Variants of a minibinder against a Streptomycetaceae AAA family ATPase

The starting design was a 93-residue minibinder that lay mainly against helices of its target, an AAA family ATPase from Streptomycetaceae. Nothing here was measured: the structures were computed, and every statement about binding was inferred from them.

Target sequence: MSDWRESMTPEDRAMIAARAPIAPGTLTVLIGPAGSGKSTFTHAVPSGEVISLDALRALVTGGDAGDQASTAEAVQLQNLLLDARLRRGRTVYCDSTNVEQAVRARLVERARLNGRPRLAIVFTTPLDLCLRRNSQRPANRRVPENVLRWQHQLAVESLPGLADEGFDEVRLYPAVSRSGR

Starting design: MKEKYSAEELAKKFNLSEKERKGAEAVLEYAKEKGFDIDVSAEDFVKDVRKALRQGEKMGGYYKNFDEKEAKAFGSKVMVHIQDKAEVDELRR

The binder's fourth helix supplied much of the interface, running from Ser76, against the target backbone around Ala72, to Leu91 and Arg92, beside target Leu113 and Glu109. On one flank, binder Tyr30 and Lys34 in helix 2 and Phe36 in a loop met the target between Ala69 and Gln76. On the other, binder Gln55 and Met59 in helix 3 and Tyr62 in a loop reached target Val147 and Trp150.

All edits were to the binder. Each variant was made from, and compared with, the best design so far, called the parent sequence.

1. Ala24Val with Met59Leu was expected to reduce affinity. In the parent sequence, Met59 had packed against target Val147 and Trp150, with a backbone hydrogen bond to target Asn146, while Ala24 in helix 2 had no steady target contact. The variant could not be placed reliably on the target, and neither edit could be singled out as the cause.

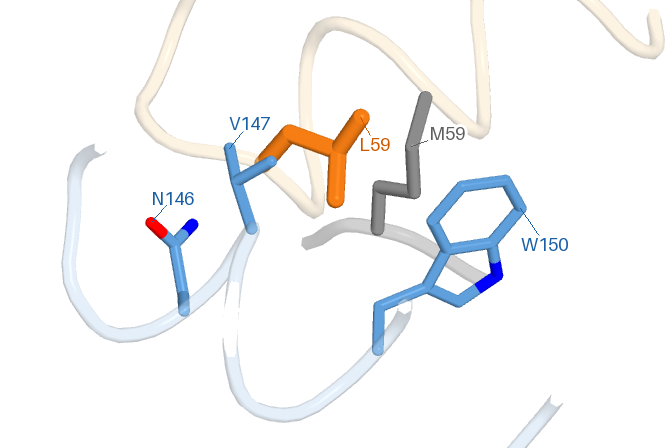
Met59Leu beside target Asn146, Val147 and Trp150, with the old side chain gray, the new one orange and target residues blue. In every panel, a dashed line is a polar contact in that particular model; the text goes by what most predictions agree on, which may be fewer bonds.

2. For Phe36Trp with Val80Ile, the predicted effect was strongly negative. Phe36 had rested on target Ala72 and Gln76, and Val80, in helix 4, on target Thr71, Ala72 and Val75. No dependable binding arrangement emerged. Both edits added bulk around the same small alanine, which may have crowded a close fit.

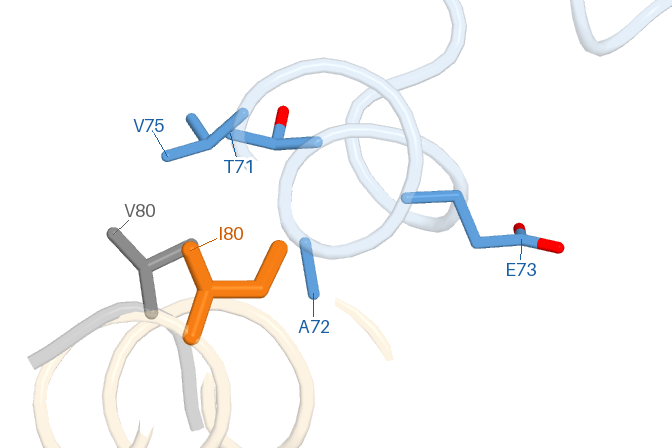
Val80Ile, overlaid on the parent pose, with target Thr71, Ala72, Glu73 and Val75.

3. Tyr30Ile, Gln83Phe and Glu87Ala together were expected to reduce affinity sharply. Tyr30 had hydrogen-bonded to the backbone of target Ala69 and packed against target Ala72. In helix 4, Glu87 had formed a hydrogen bond to target Asn79 and a salt bridge to target Arg110, whereas Gln83 only grazed the surface. The variant's placement was uncertain, plausibly because isoleucine and alanine cannot make those polar interactions.

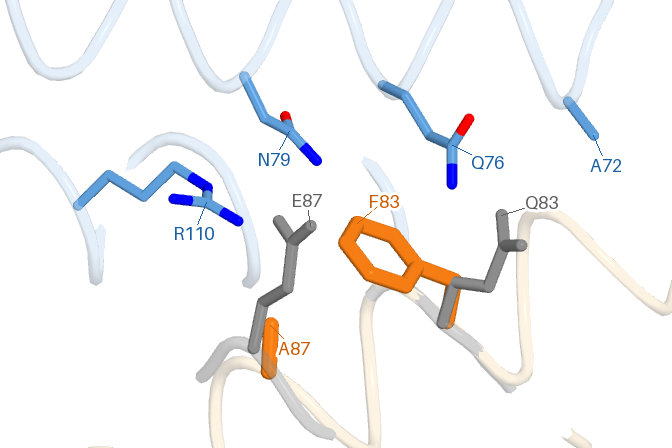
Gln83Phe and Glu87Ala, overlaid on the parent pose, with target Ala72, Gln76, Asn79 and Arg110.

4. Lys34Glu, Tyr62Trp and Arg92Lys had a negative predicted effect. Lys34 had formed a salt bridge with target Glu73, and glutamate now put a like charge beside it. Lys92 touched target Glu109 without the salt bridge arginine had made, while Trp62 kept tyrosine's contact with target Val147. Poorer charge pairing was the likeliest explanation.

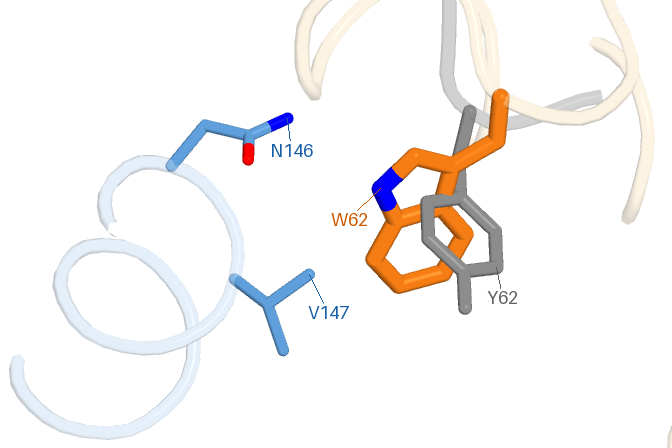
Tyr62Trp next to target Asn146 and Val147.

5. A large reduction in affinity was expected from Ser76Asn with Leu91Gln. Ser76 had hydrogen-bonded to the backbone of target Gln68, Thr71 and Ala72, and Leu91 had leaned on target Leu113. The model did not settle on a credible complex. Asparagine may have been too large to tuck against the backbone, and glutamine too polar to suit a leucine partner.

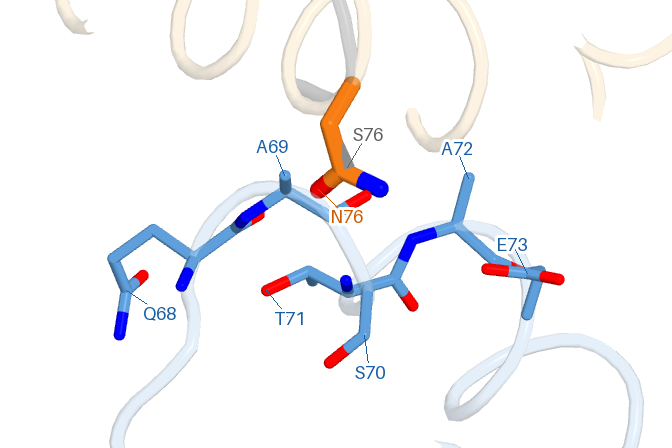
Ser76Asn, overlaid on the parent pose, with target residues Gln68 through Glu73.

6. Glu68Lys with Lys77Glu, both in helix 4, was expected to reduce affinity greatly. Binder Glu68 had made no lasting target contact, but Lys77 had formed a salt bridge with target Glu100. No reliable pose was obtained. Repulsion between the new Glu77 and that target glutamate was a reasonable, though unconfirmed, cause.

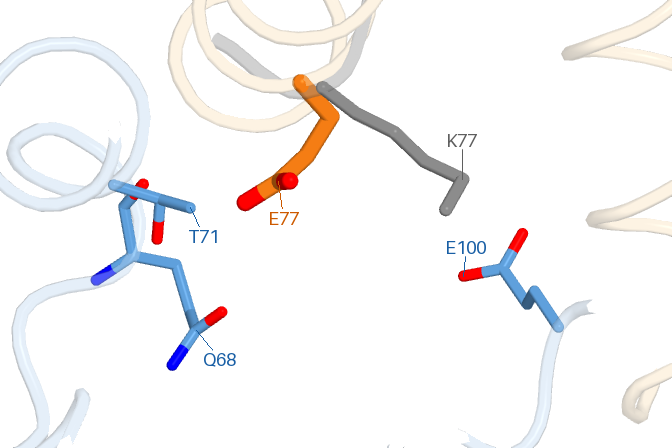
Lys77Glu, overlaid on the parent pose, with target Gln68, Thr71 and Glu100.

7. The predicted effect of Tyr30Arg with Met79Leu was strongly negative. Met79, in helix 4, had only brushed target Ala72, so Tyr30 had more to lose, and the variant's position on the target was left unresolved. A flexible, charged arginine was probably a poor substitute for a ring that covered this alanine while holding a hydroxyl to the target backbone.

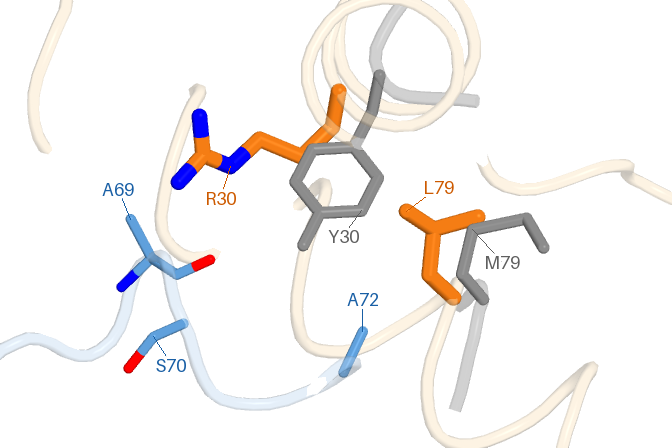
Tyr30Arg and Met79Leu near target Ala69, Ser70 and Ala72.

8. Lys34Met, Gln55His and Asp84Glu were expected to leave affinity about unchanged. Met34 still touched target Glu73 but lost the salt bridge. His55 scarcely reached target Glu100 and Trp150, where glutamine had hydrogen-bonded and packed, respectively. In helix 4, the longer Glu84 kept aspartate's salt bridge to target Arg106, adding packing on target Val75 and a hydrogen bond to target Asn79. At target Gln68, binder Ala73 gained a contact and Ser76 lost a hydrogen bond. Gains and losses may have cancelled, and the parent sequence was retained.

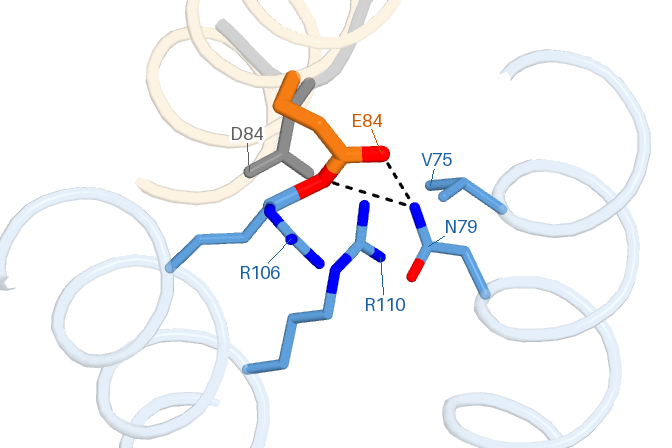
Asp84Glu among target Val75, Asn79, Arg106 and Arg110.

9. Tyr30Leu with Leu91Tyr was expected to reduce affinity. Leucine at position 30 had no hydroxyl to offer the backbone of target Ala69, and tyrosine at 91 brought a larger ring where leucine had met target Leu113. Either could have mattered, but the modelled complex was too uncertain to show new contacts.

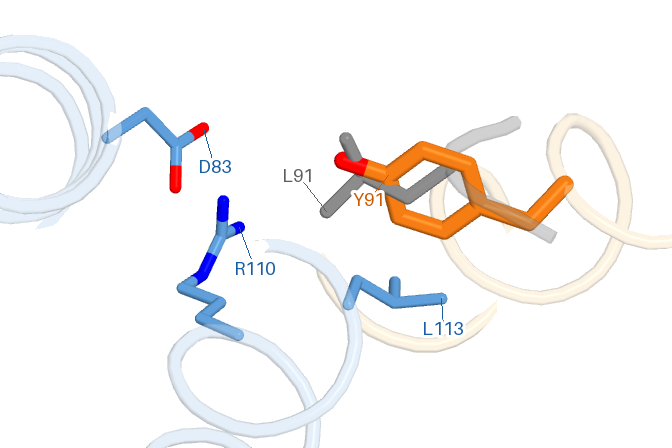
Leu91Tyr near target Asp83, Arg110 and Leu113.

10. Gln55Tyr with Tyr62Phe gave a strongly negative predicted effect, and no trustworthy pose. A rigid ring at position 55 may have been unable to reproduce glutamine's hydrogen bond to target Glu100 while fitting beside target Trp150. Phe62 retained the ring that had touched target Val147, although losing its hydroxyl could also have contributed.

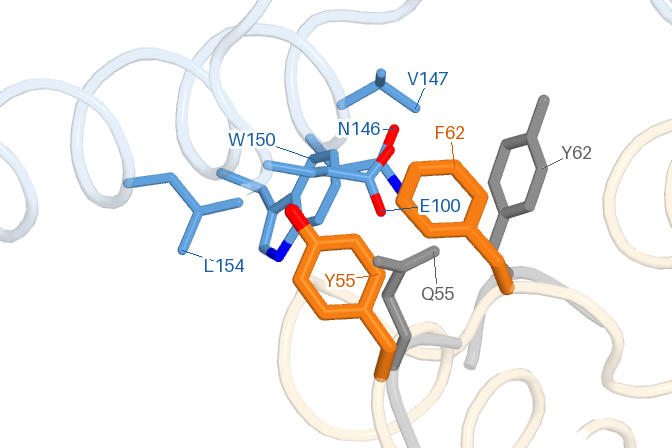
Gln55Tyr and Tyr62Phe, overlaid on the parent pose, with target Glu100, Asn146, Val147, Trp150 and Leu154.

11. Reduced affinity was expected for Tyr30Val with Asp84Leu. The short Val30 no longer held contact with the target. Leu84 packed against target Val103 and Arg106 but offered the arginine no polar partner. Binder Ser76 also lost its hydrogen bonds to target Gln68 and Thr71 and its packing on target Ala69, suggesting that this end of the interface had loosened.

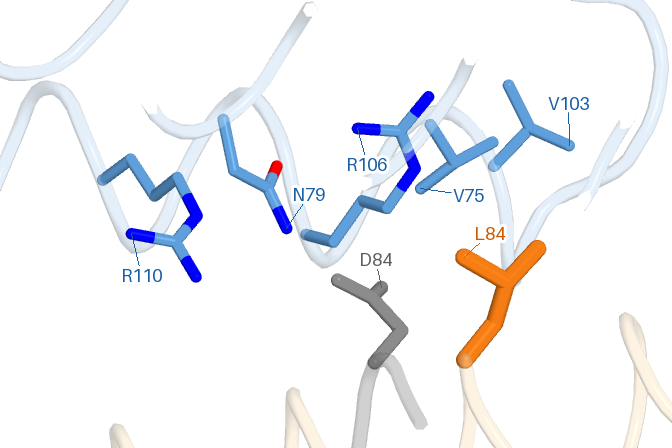
Asp84Leu among target Val75, Asn79, Val103, Arg106 and Arg110.

12. Asp48Phe, Lys77Asn and Asp84Thr were expected to enhance affinity greatly, and this variant became the parent sequence. Thr84 exchanged the salt bridge to target Arg106 for a hydrogen bond, and packed against both that arginine and target Ala102. A compact side chain with a hydroxyl and a methyl group may have suited this partly polar site. Asn77 gave up the salt bridge to target Glu100, which was therefore dispensable here, and position 48 in helix 3 made no steady target contact before or after. The contacts did not account for the size of the gain or assign it to one edit.

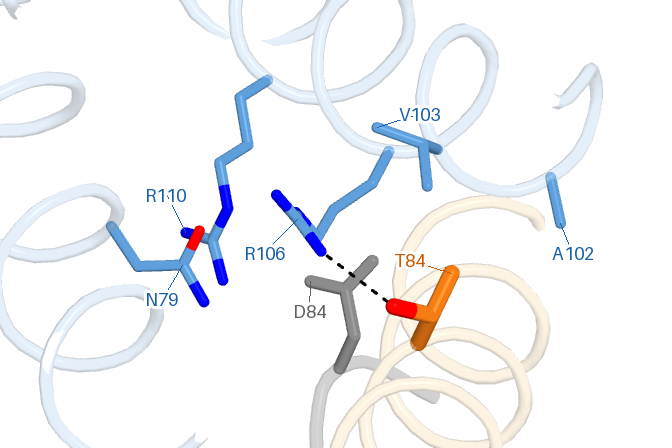
Asp84Thr with target Asn79, Ala102, Val103, Arg106 and Arg110.

13. For Gln55Arg with Met59Leu, the predicted effect was positive, and both edits were carried forward. In the parent sequence, Gln55 had by now only packed against target Trp150. Arginine kept that contact and formed a salt bridge with target Glu100, perhaps filling the role Lys77 had vacated. Leu59 stayed on target Trp150, left target Val147 and made a backbone hydrogen bond to target Asn146. Met59Leu had also been part of variant 1, so its own contribution remained unclear.

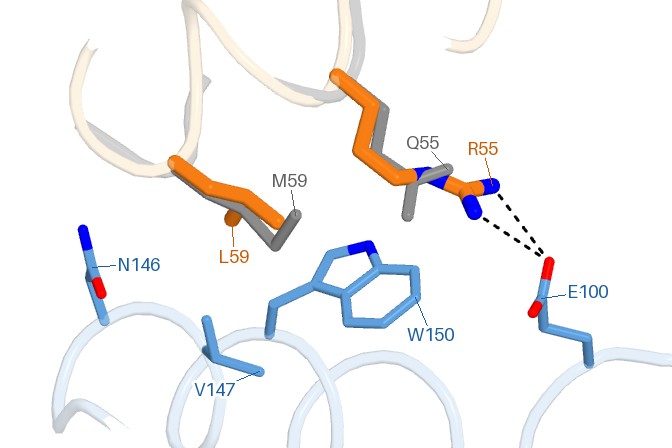
Met59Leu and Gln55Arg with target Glu100, Asn146, Val147 and Trp150.

14. Arg55Lys with Leu91Phe was expected to reduce affinity substantially. Lys55 preserved arginine's contacts with target Glu100 and Trp150, and Phe91, like leucine, packed against target Glu109 and Leu113, so the edited sites did not explain the result. Elsewhere, binder Phe36 parted from target Glu73 and binder Glu87 from target Arg106, possibly reflecting a shift in how the binder sat.

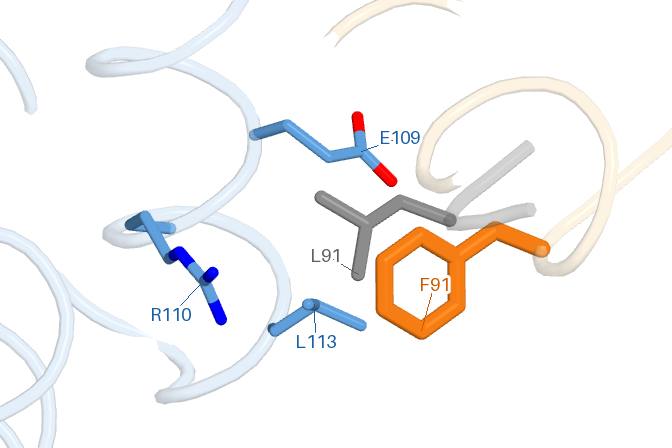
Leu91Phe beside target Glu109, Arg110 and Leu113.

15. Arg55Lys, Gln83Tyr and Arg92His had a strongly negative predicted effect, with no convincing placement on the target. Histidine, shorter and mostly uncharged, was unlikely to maintain the salt bridge from position 92 to target Glu109. Tyr83 added a ring where glutamine had skimmed target Ala72 and Gln76. Lys55 was shared with variant 14 and may also have played a part.

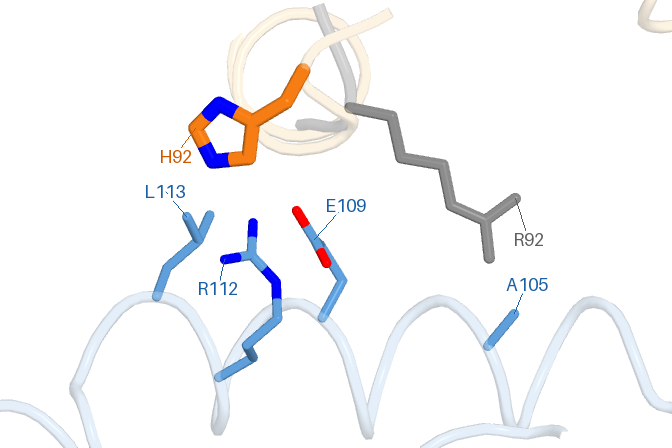
Arg92His near target Ala105, Glu109, Arg112 and Leu113.

16. Ala73Leu with Arg92Leu was expected to reduce affinity by a wide margin. Binder Ala73, in helix 4, had lain just within reach of target Gln68 and Ala69, perhaps with little room for leucine. Leu92 could not supply the charge that had paired with target Glu109. These explanations stayed tentative because the binding geometry was poorly defined.

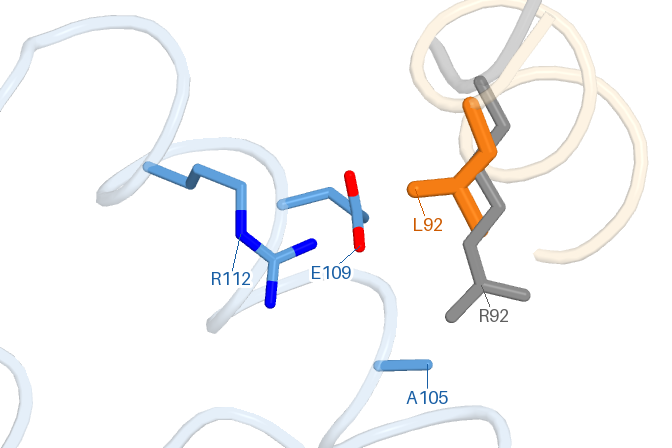
Arg92Leu, overlaid on the parent pose, with target Ala105, Glu109 and Arg112.

17. The predicted effect of Tyr30Thr with Arg55Trp was large and negative. Thr30 made no steady target contact, suggesting that a hydroxyl was of little use without tyrosine's reach. Trp55 packed against target Trp150 but lost the salt bridge to target Glu100. Binder Phe36, Tyr62 and Glu87 also lost packing against target Glu73, Val147 and Arg106, respectively.

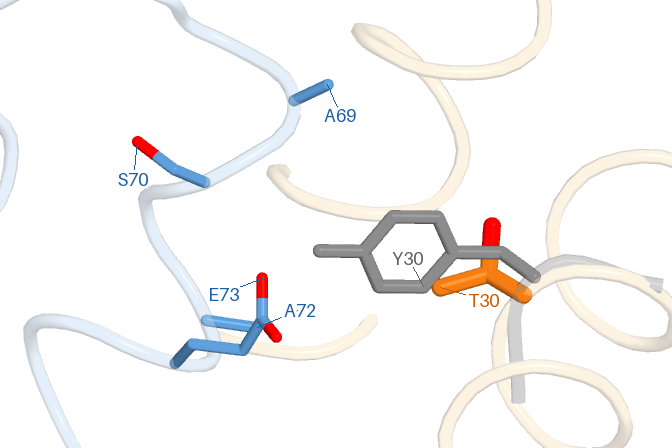
Tyr30Thr near target Ala69, Ser70, Ala72 and Glu73.

18. Glu70Ser with Ala86Val was expected to enhance affinity, and both edits were kept. Neither helix 4 position made steady contact with the target before or after, although binder Ala73 now packed against target Gln68. A small adjustment of the helix was possible, but the contacts offered no direct explanation.

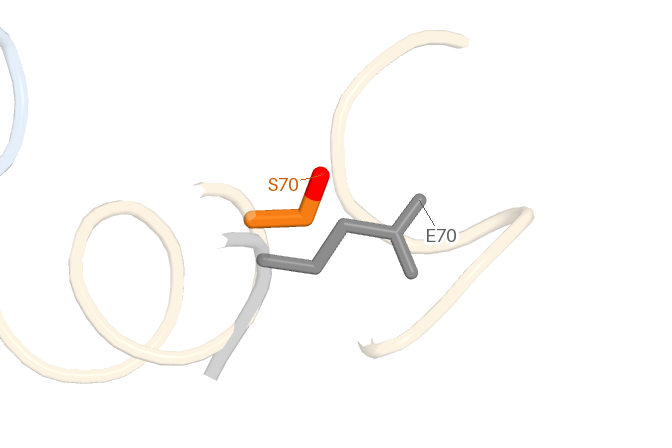
Glu70Ser on the binder, with no target residue close enough to be drawn.

Variant 18 was the best design overall, with a confidently modelled interface and a predicted affinity far above that of the starting design. It carried Asp48Phe, Gln55Arg, Met59Leu, Glu70Ser, Lys77Asn, Asp84Thr and Ala86Val.

Final design: MKEKYSAEELAKKFNLSEKERKGAEAVLEYAKEKGFDIDVSAEDFVKFVRKALRRGEKLGGYYKNFDEKSAKAFGSNVMVHIQTKVEVDELRR

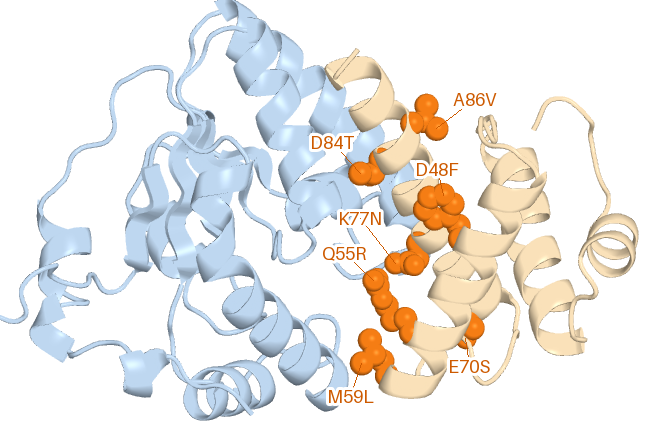
The whole final complex, with the target pale blue, the binder pale orange and side chains that differ from the start as orange spheres.

The predictions favored a close fit around target Ala69 and Ala72, with a small hydroxyl-bearing serine at binder position 76, compact residues at 73 and 80, phenylalanine at 36 and tyrosine at 30. Every variant that replaced Tyr30 was expected to reduce affinity, although each also carried other edits.

Around this patch, the predictions favored complementary charges: binder Lys34, Arg55 and Arg92 for target Glu73, Glu100 and Glu109, and binder Glu87 for target Arg110. Threonine at binder position 84 suited target Arg106 by combining packing with a hydrogen bond, and leucines at 59 and 91 provided nonpolar contact with target Trp150 and Leu113. In the final model, binder His81 also hydrogen-bonded to target Glu100, and binder Val88 packed against target Ala105 and Arg106.

The predictions weighed against acidic residues facing the target's glutamates, extra bulk near target Ala72, aromatic rings at binder positions 83 and 91, tyrosine or tryptophan at 55, and replacing either interface arginine, even with lysine. Because no edit was tested alone, these preferences were inferred from combinations.